# Replacements in a minibinder against a Roseomonas plasmid stabilization protein

The starting design is a 93-residue minibinder with three helices, modelled against a plasmid stabilization system protein from Roseomonas. The structures and the effect of every sequence change are computed predictions, not measurements.

Target sequence, possibly one domain of the protein: MRRELFVPRAALELEQAAVRLAADRPQAAEAFLAAALTAARRLATNPGLGSSRAYVPQRYHFWPLVRFNYLLVYDATREPIQILRVVHTARDLPRLLSDLKS

Starting binder: SIEGFSPAQMLRGLEFMLRRVKKKLKEVEEEREEAIESGDDDDDDNEELIERYARQIKYLKGLIRDLKRMLKDDNLSSSEANDIYKRVVAALA

Co-folded model of the target and the binder:
Amino acid sequence: MRRELFVPRAALELEQAAVRLAADRPQAAEAFLAAALTAARRLATNPGLGSSRAYVPQRYHFWPLVRFNYLLVYDATREPIQILRVVHTARDLPRLLSDLKS
Amino acid sequence: SIEGFSPAQMLRGLEFMLRRVKKKLKEVEEEREEAIESGDDDDDDNEELIERYARQIKYLKGLIRDLKRMLKDDNLSSSEANDIYKRVVAALA
């Protein structure tokens, strides 16, 4: 995994998610890491691919890792982009991401 | 948080974590080797990080051994089992 694709917080969140998935099924963790890296590379090339959400400024985009119920969050206006967060879709996202509202 | 997982699920989590730390250690060892070849004097930072990962690997191997024993050995006292469980939860949190 290229270190530059994920900021330190997101890299930690990615590892924590992978450990949780591995507890259920080790192959899911490997697939998750591969999917996240592939997605981050795509977004670095095409930042506009993700979608926005009403509870944060529009420049923040979300890319779903649908098979795993996680979202990648990034600032689509940055060059190069970096993944800012890796969060589970079941979390209270407006509260969890409240630091992005400013 | 993994507190809701069975001991078997915790074992799988620990084993995955161990593989990830081993990979990070290998990457730092390669960075140190490249720095030495290029004449960079940043070896003290890399050596400290290598030592931290090595300690983490040793600790995780111990937890895995203890958890495997807990899964296979019905003769463990409740106190011993609870201690192993608490240490594993802390490591995975």

The binder lays its first helix against a mostly helical patch of the target. Binder F16 sits among target A18, V19, A22 and A29, and binder M17 also touches V19. Toward one end, binder Q9 and R12 form hydrogen bonds around target A23 and D24, with binder I2 and F5 reaching in from the N-terminal loop. Toward the other, binder R20 forms a salt bridge with target E15.

Each variant is compared with the parent, meaning the best design up to that point.

## F16Y

Binder F16, in helix 1, rests in the hydrophobic patch of target A18, V19, A22 and A29. With tyrosine here, the design is expected to be a weaker binder.

The ring keeps those neighbours and adds a hydrogen bond to target E30, while binder F5 picks up target D24. However, binder R20 loses target L33 and comes close to the like charge of target R3. The new bond may not repay that shift, or the cost of bringing a hydroxyl into a nonpolar site.

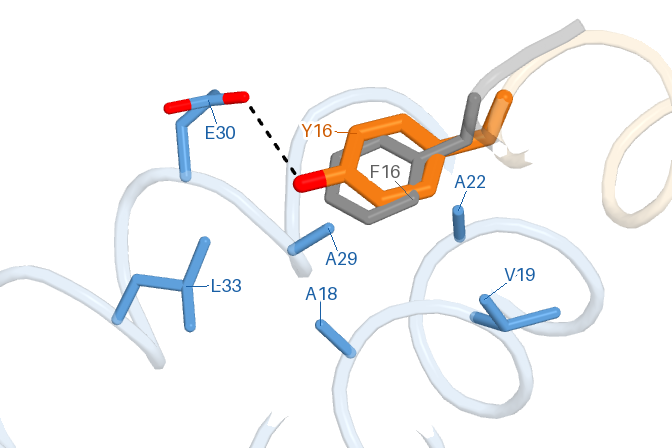
Binder F16Y beside target A18, V19, A22, A29, E30 and L33, with the old side chain in gray, the new one in orange and target residues in blue. Throughout, dashed lines are the polar contacts of just the one model drawn; the discussion ignores those that don't recur across predictions.

## R12I

In helix 1, binder R12 hydrogen-bonds to the backbone of target A23 and lies against A23 and P26. Isoleucine gives what is expected to be a much weaker binder, with no reliable pose. A short, branched hydrocarbon has neither arginine's reach nor its hydrogen-bond donors, which may explain the loss.

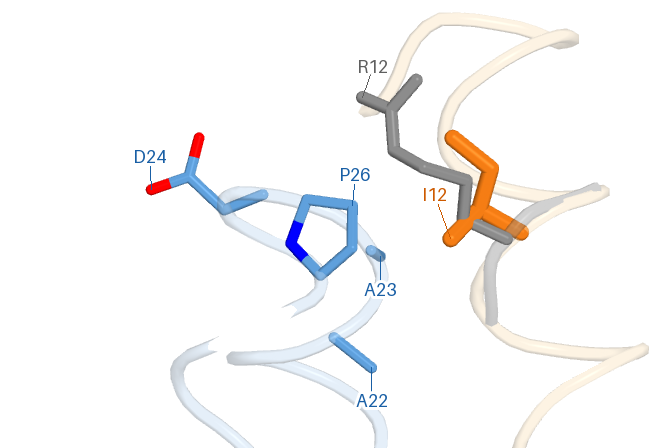
Binder R12I with target A22, A23, D24 and P26.

## L67S

Binder L67 belongs to helix 2 and has no consistent contact with the target. The serine variant is expected to bind more weakly.

Serine makes no contact either, though binder R20 again approaches target R3. Losing a leucine could loosen the packing between the binder's helices, an indirect effect that the contacts cannot confirm.

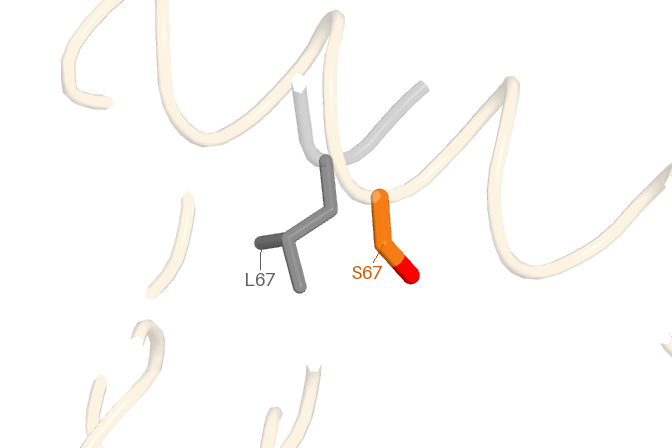
Binder L67S, with no target residue near enough to draw.

## K23E

Binder K23 is on helix 1 but does not steadily touch the target. Reversing its charge leaves predicted binding about the same. The glutamate also finds no partner, so charge seems to matter little here.

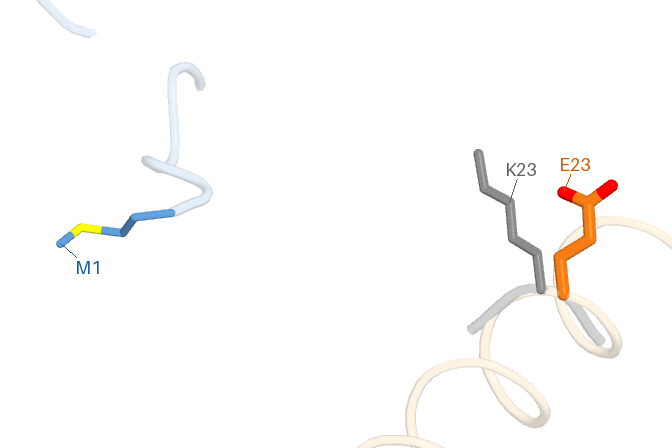
Binder K23E with target M1.

## I2N

From the N-terminal loop, binder I2 leans on target R20. The asparagine variant is expected to bind about as well as the parent. The contact disappears, which suggests that it contributes little.

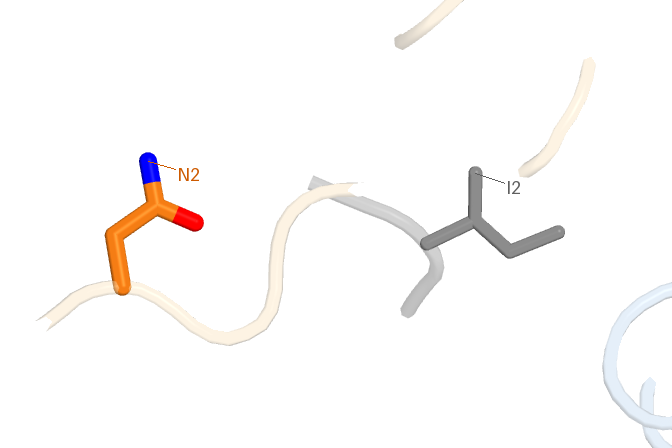
Binder I2N, with the old binder laid onto the new pose and no target residue near enough to draw.

## G4N+F5Y

Both positions lie in the same loop, where binder G4 has no regular target partner and F5 touches target R20 and A23. Together, the replacements are expected to make a stronger binder, and this variant becomes the parent.

Binder N4 stays clear of the target, and Y5 keeps A23 but lets go of target R20. Asparagine might restrain the loop, or tyrosine might suit a partly exposed position. The contacts do not explain the gain, and it cannot be assigned to either replacement alone.

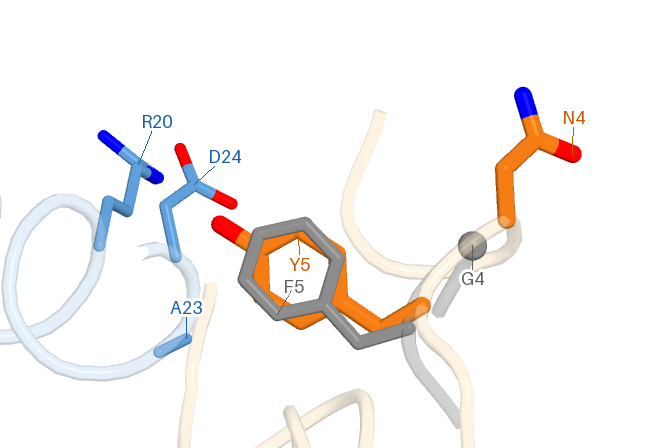
Binder G4N+F5Y with target R20, A23 and D24.

## Y85F

Binder Y85, in helix 3, makes no lasting contact with the target. Removing its hydroxyl is expected to weaken binding.

The phenylalanine now reaches target V19 and binder V89 meets target Q16, but binder K24 loses the contact it has with target E15 in the parent. The trade may be unfavorable, or the hydroxyl may support the binder's own structure. Either way, a new hydrophobic contact does not guarantee a better prediction.

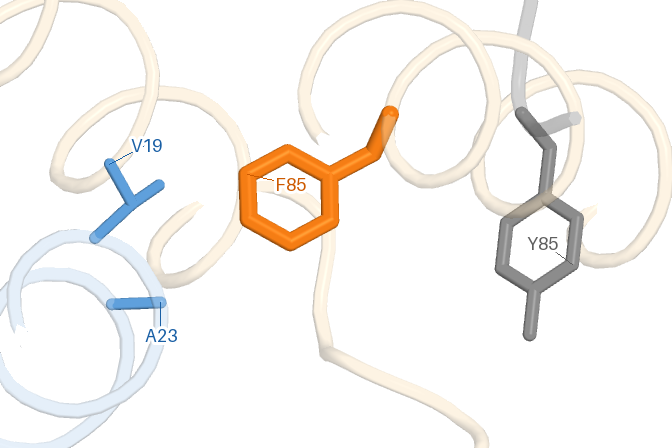
Binder Y85F with target V19 and A23, the old binder laid onto the new pose.

## R20Y

Binder R20 pairs with target E15 and also lies against target L33. A much weaker binder is expected with tyrosine, and the complex has no dependable pose. The likely cause is the lost salt bridge, since a neutral, rigid ring cannot offer glutamate a positive charge on a flexible arm.

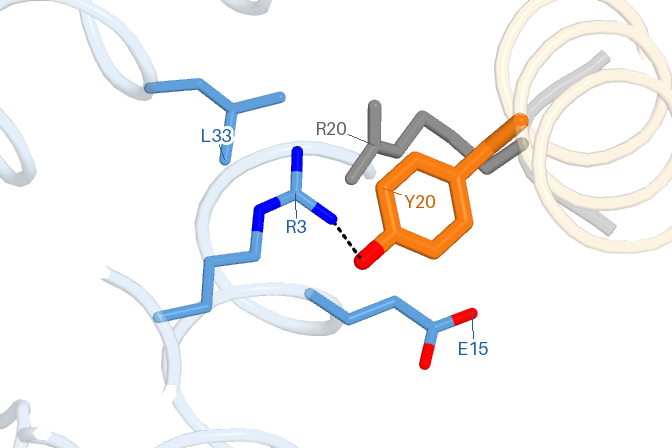
Binder R20Y with target R3, E15 and L33.

## E31W

Further along helix 1, binder E31 lacks a steady target contact. The tryptophan variant is expected to be a weaker binder.

Tryptophan gains no partner, yet the pose shifts: binder F16 picks up target E30, and binder K24 loses target E15. Added bulk or the loss of negative charge might disturb the fit, though the contacts give no direct cause.

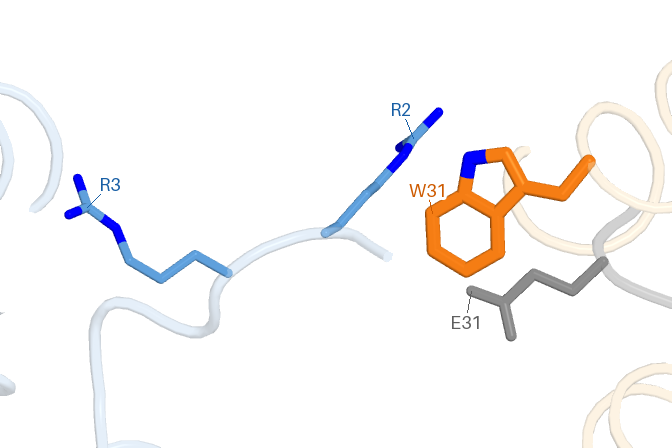
Binder E31W with target R2 and R3.

## R12Y

This variant places tyrosine at binder R12, whose arginine touches target A23 and P26 and bonds to the A23 backbone. Predicted binding is far weaker, and no convincing pose emerges.

Tyrosine is large and can donate a hydrogen bond, yet it fares as poorly as isoleucine. The site probably depends on arginine's particular reach and geometry, and perhaps its charge.

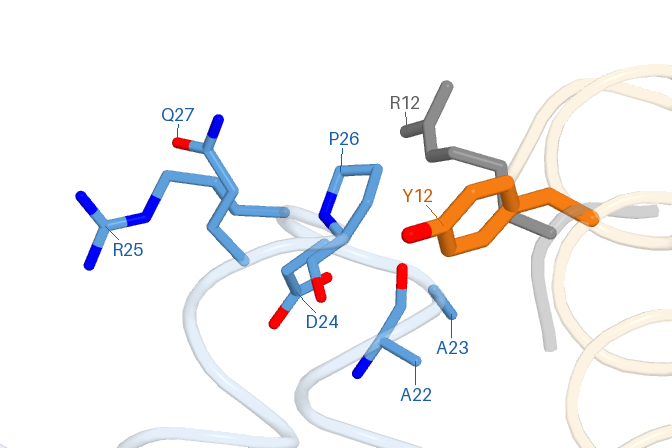
Binder R12Y laid onto the earlier design's pose, with target A22, A23, D24, R25, P26 and Q27.

## Q9S+E31L

Binder Q9, in helix 1, touches target A23 and hydrogen-bonds to D24, while binder E31 has no stable target contact. The double variant is expected to be a much weaker binder.

Serine still touches A23 and bonds to its backbone, but the link to D24 is gone. Binder L31 makes no contact. Serine may be too short to stand in for glutamine, but position 31 has also proved sensitive, so either replacement could contribute.

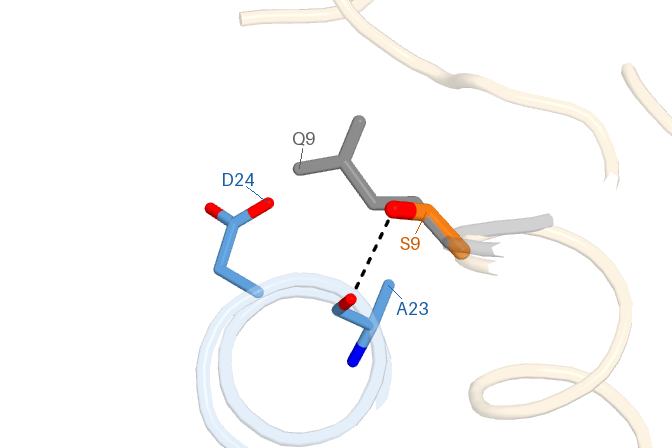
Binder Q9S, from the Q9S+E31L variant, with target A23 and D24.

## F16L

Leucine replaces binder F16, the ring seated among target A18, V19, A22 and A29. The result is expected to bind far more weakly, and its placement on the target becomes uncertain.

Alanines leave a shallow surface that a broad ring can cover, and leucine probably covers too little of it. Taken with F16Y, this suggests a site that prefers an aromatic ring with no polar group.

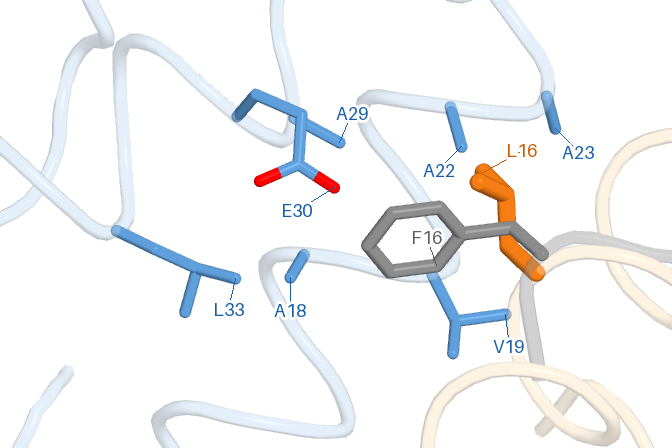
Binder F16L laid onto the earlier design's pose, with target A18, V19, A22, A23, A29, E30 and L33.

## Q9F

Here binder Q9, with its contact to target A23 and hydrogen bond to D24, is replaced on its own. Phenylalanine is expected to make a much weaker binder, and no trustworthy pose is found.

The ring cannot donate a hydrogen bond to aspartate and may crowd the site. Both variants that remove this glutamine fare poorly, consistent with a need for a polar group that reaches D24.

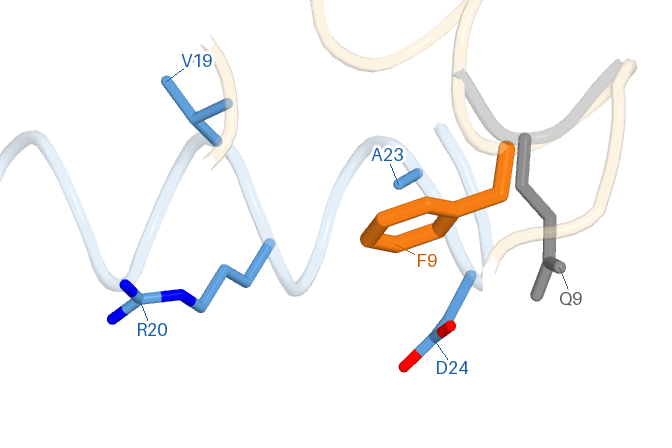
Binder Q9F laid onto the earlier design's pose, with target V19, R20, A23 and D24.

## K24F

Binder K24, one helical turn beyond binder R20, rests against target E15 without a salt bridge. With phenylalanine, the design is expected to be a stronger binder, so K24F is carried forward.

The ring keeps E15 and adds target R3. Charged side chains have nonpolar stems, and arginine's flat head can stack with an aromatic ring, so phenylalanine plausibly fits between them. It also removes a positive charge near R3.

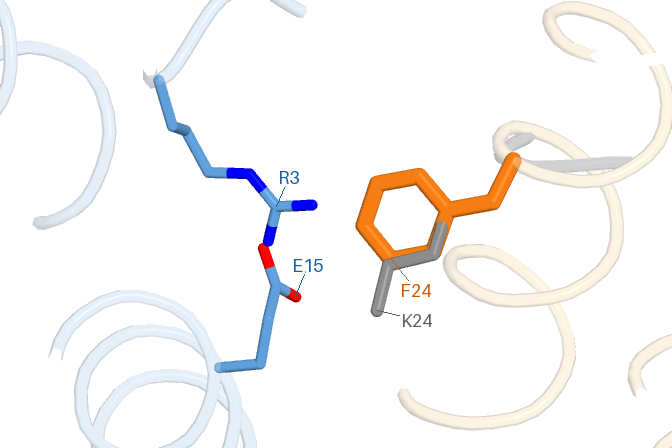
Binder K24F with target R3 and E15.

## F24H

The parent's F24 lies against target R3 and E15. Changing it to histidine is expected to give a weaker binder.

Histidine hydrogen-bonds to E15 but loses R3, and binder V89 and A90 gain backbone hydrogen bonds to target Q16. Position 24 seems to benefit more from a broad nonpolar ring than from a smaller polar one, despite these extra bonds.

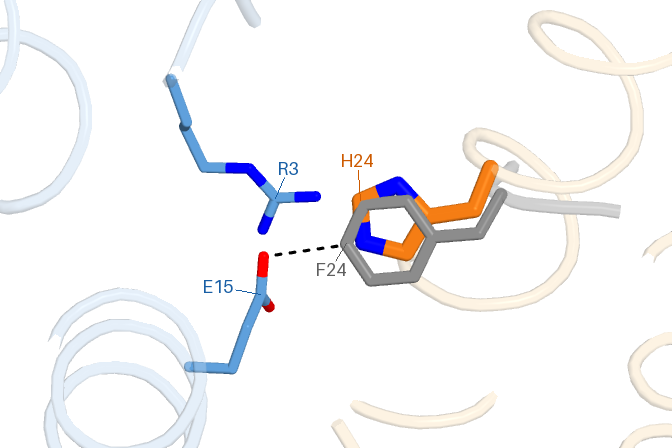
Binder F24H with target R3 and E15.

## V21K

Binder V21 sits in helix 1 with no persistent target contact. The lysine variant is expected to bind more strongly and becomes the parent.

Lysine does not engage the target itself. The new contacts come from the binder's C-terminal end: V89 meets target V19, A93 meets target E15, and the A90 backbone hydrogen-bonds to target Q16. Lysine favors helices more than valine does and may change how helix 3 settles beside helix 1, but that link is an inference.

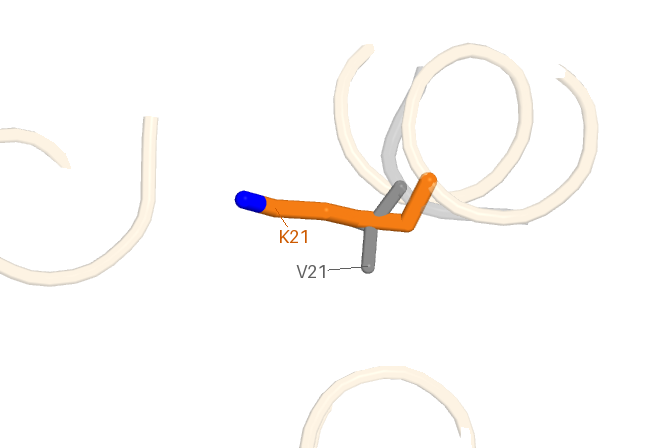
Binder V21K, with no target residue near enough to draw.

## D83R

Binder D83, in helix 3, has no sustained contact with the target. Arginine makes little difference to predicted binding, and the parent is retained. The new side chain is also unpaired, so this position appears to tolerate either charge.

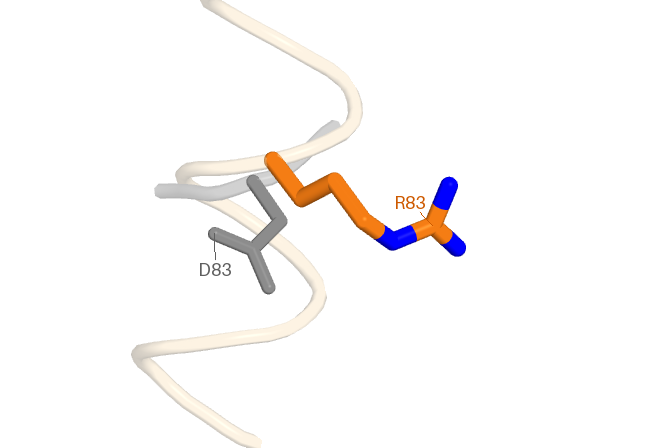
Binder D83R, with no target residue near enough to draw.

## The final design

The best design overall carries G4N+F5Y+V21K+K24F. It is expected to be a much stronger binder than the starting design, and its interface is predicted with confidence.

Final binder: SIENYSPAQMLRGLEFMLRRKKKFLKEVEEEREEAIESGDDDDDDNEELIERYARQIKYLKGLIRDLKRMLKDDNLSSSEANDIYKRVVAALA

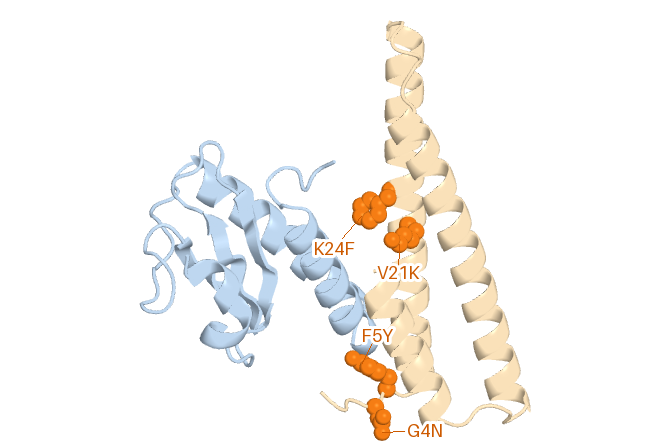
The whole final complex, with the target in pale blue, the binder in pale orange and side chains that differ from the start as orange spheres.

## What this target wants from a binder

The predictions favor a helix with a hydrophobic centre and polar anchors on both sides. At the centre, binder F16 covers target A18, V19, A22 and A29, with binder M17 alongside on V19. On one side, binder Q9 reaches target D24 and binder R12 bonds to the backbone of target A23. On the other, binder R20 supplies a positive charge to target E15, even though it lies near target R3 in the final model.

At the edge, the predictions favor phenylalanine at binder position 24, against target R3 and E15. They also favor lysine at 21, which accompanies contacts from the binder's C-terminal end to target E15, Q16 and V19, and the pair N4 and Y5 in the loop. Binder positions 2, 23 and 83 tolerate the replacements tried.

The changes to avoid, on these predictions, are shrinking F16 or adding a hydroxyl to it, and swapping Q9, R12 or R20 for hydrophobic or aromatic side chains. Binder E31, L67 and Y85 are also best kept, although they make no steady contact with the target.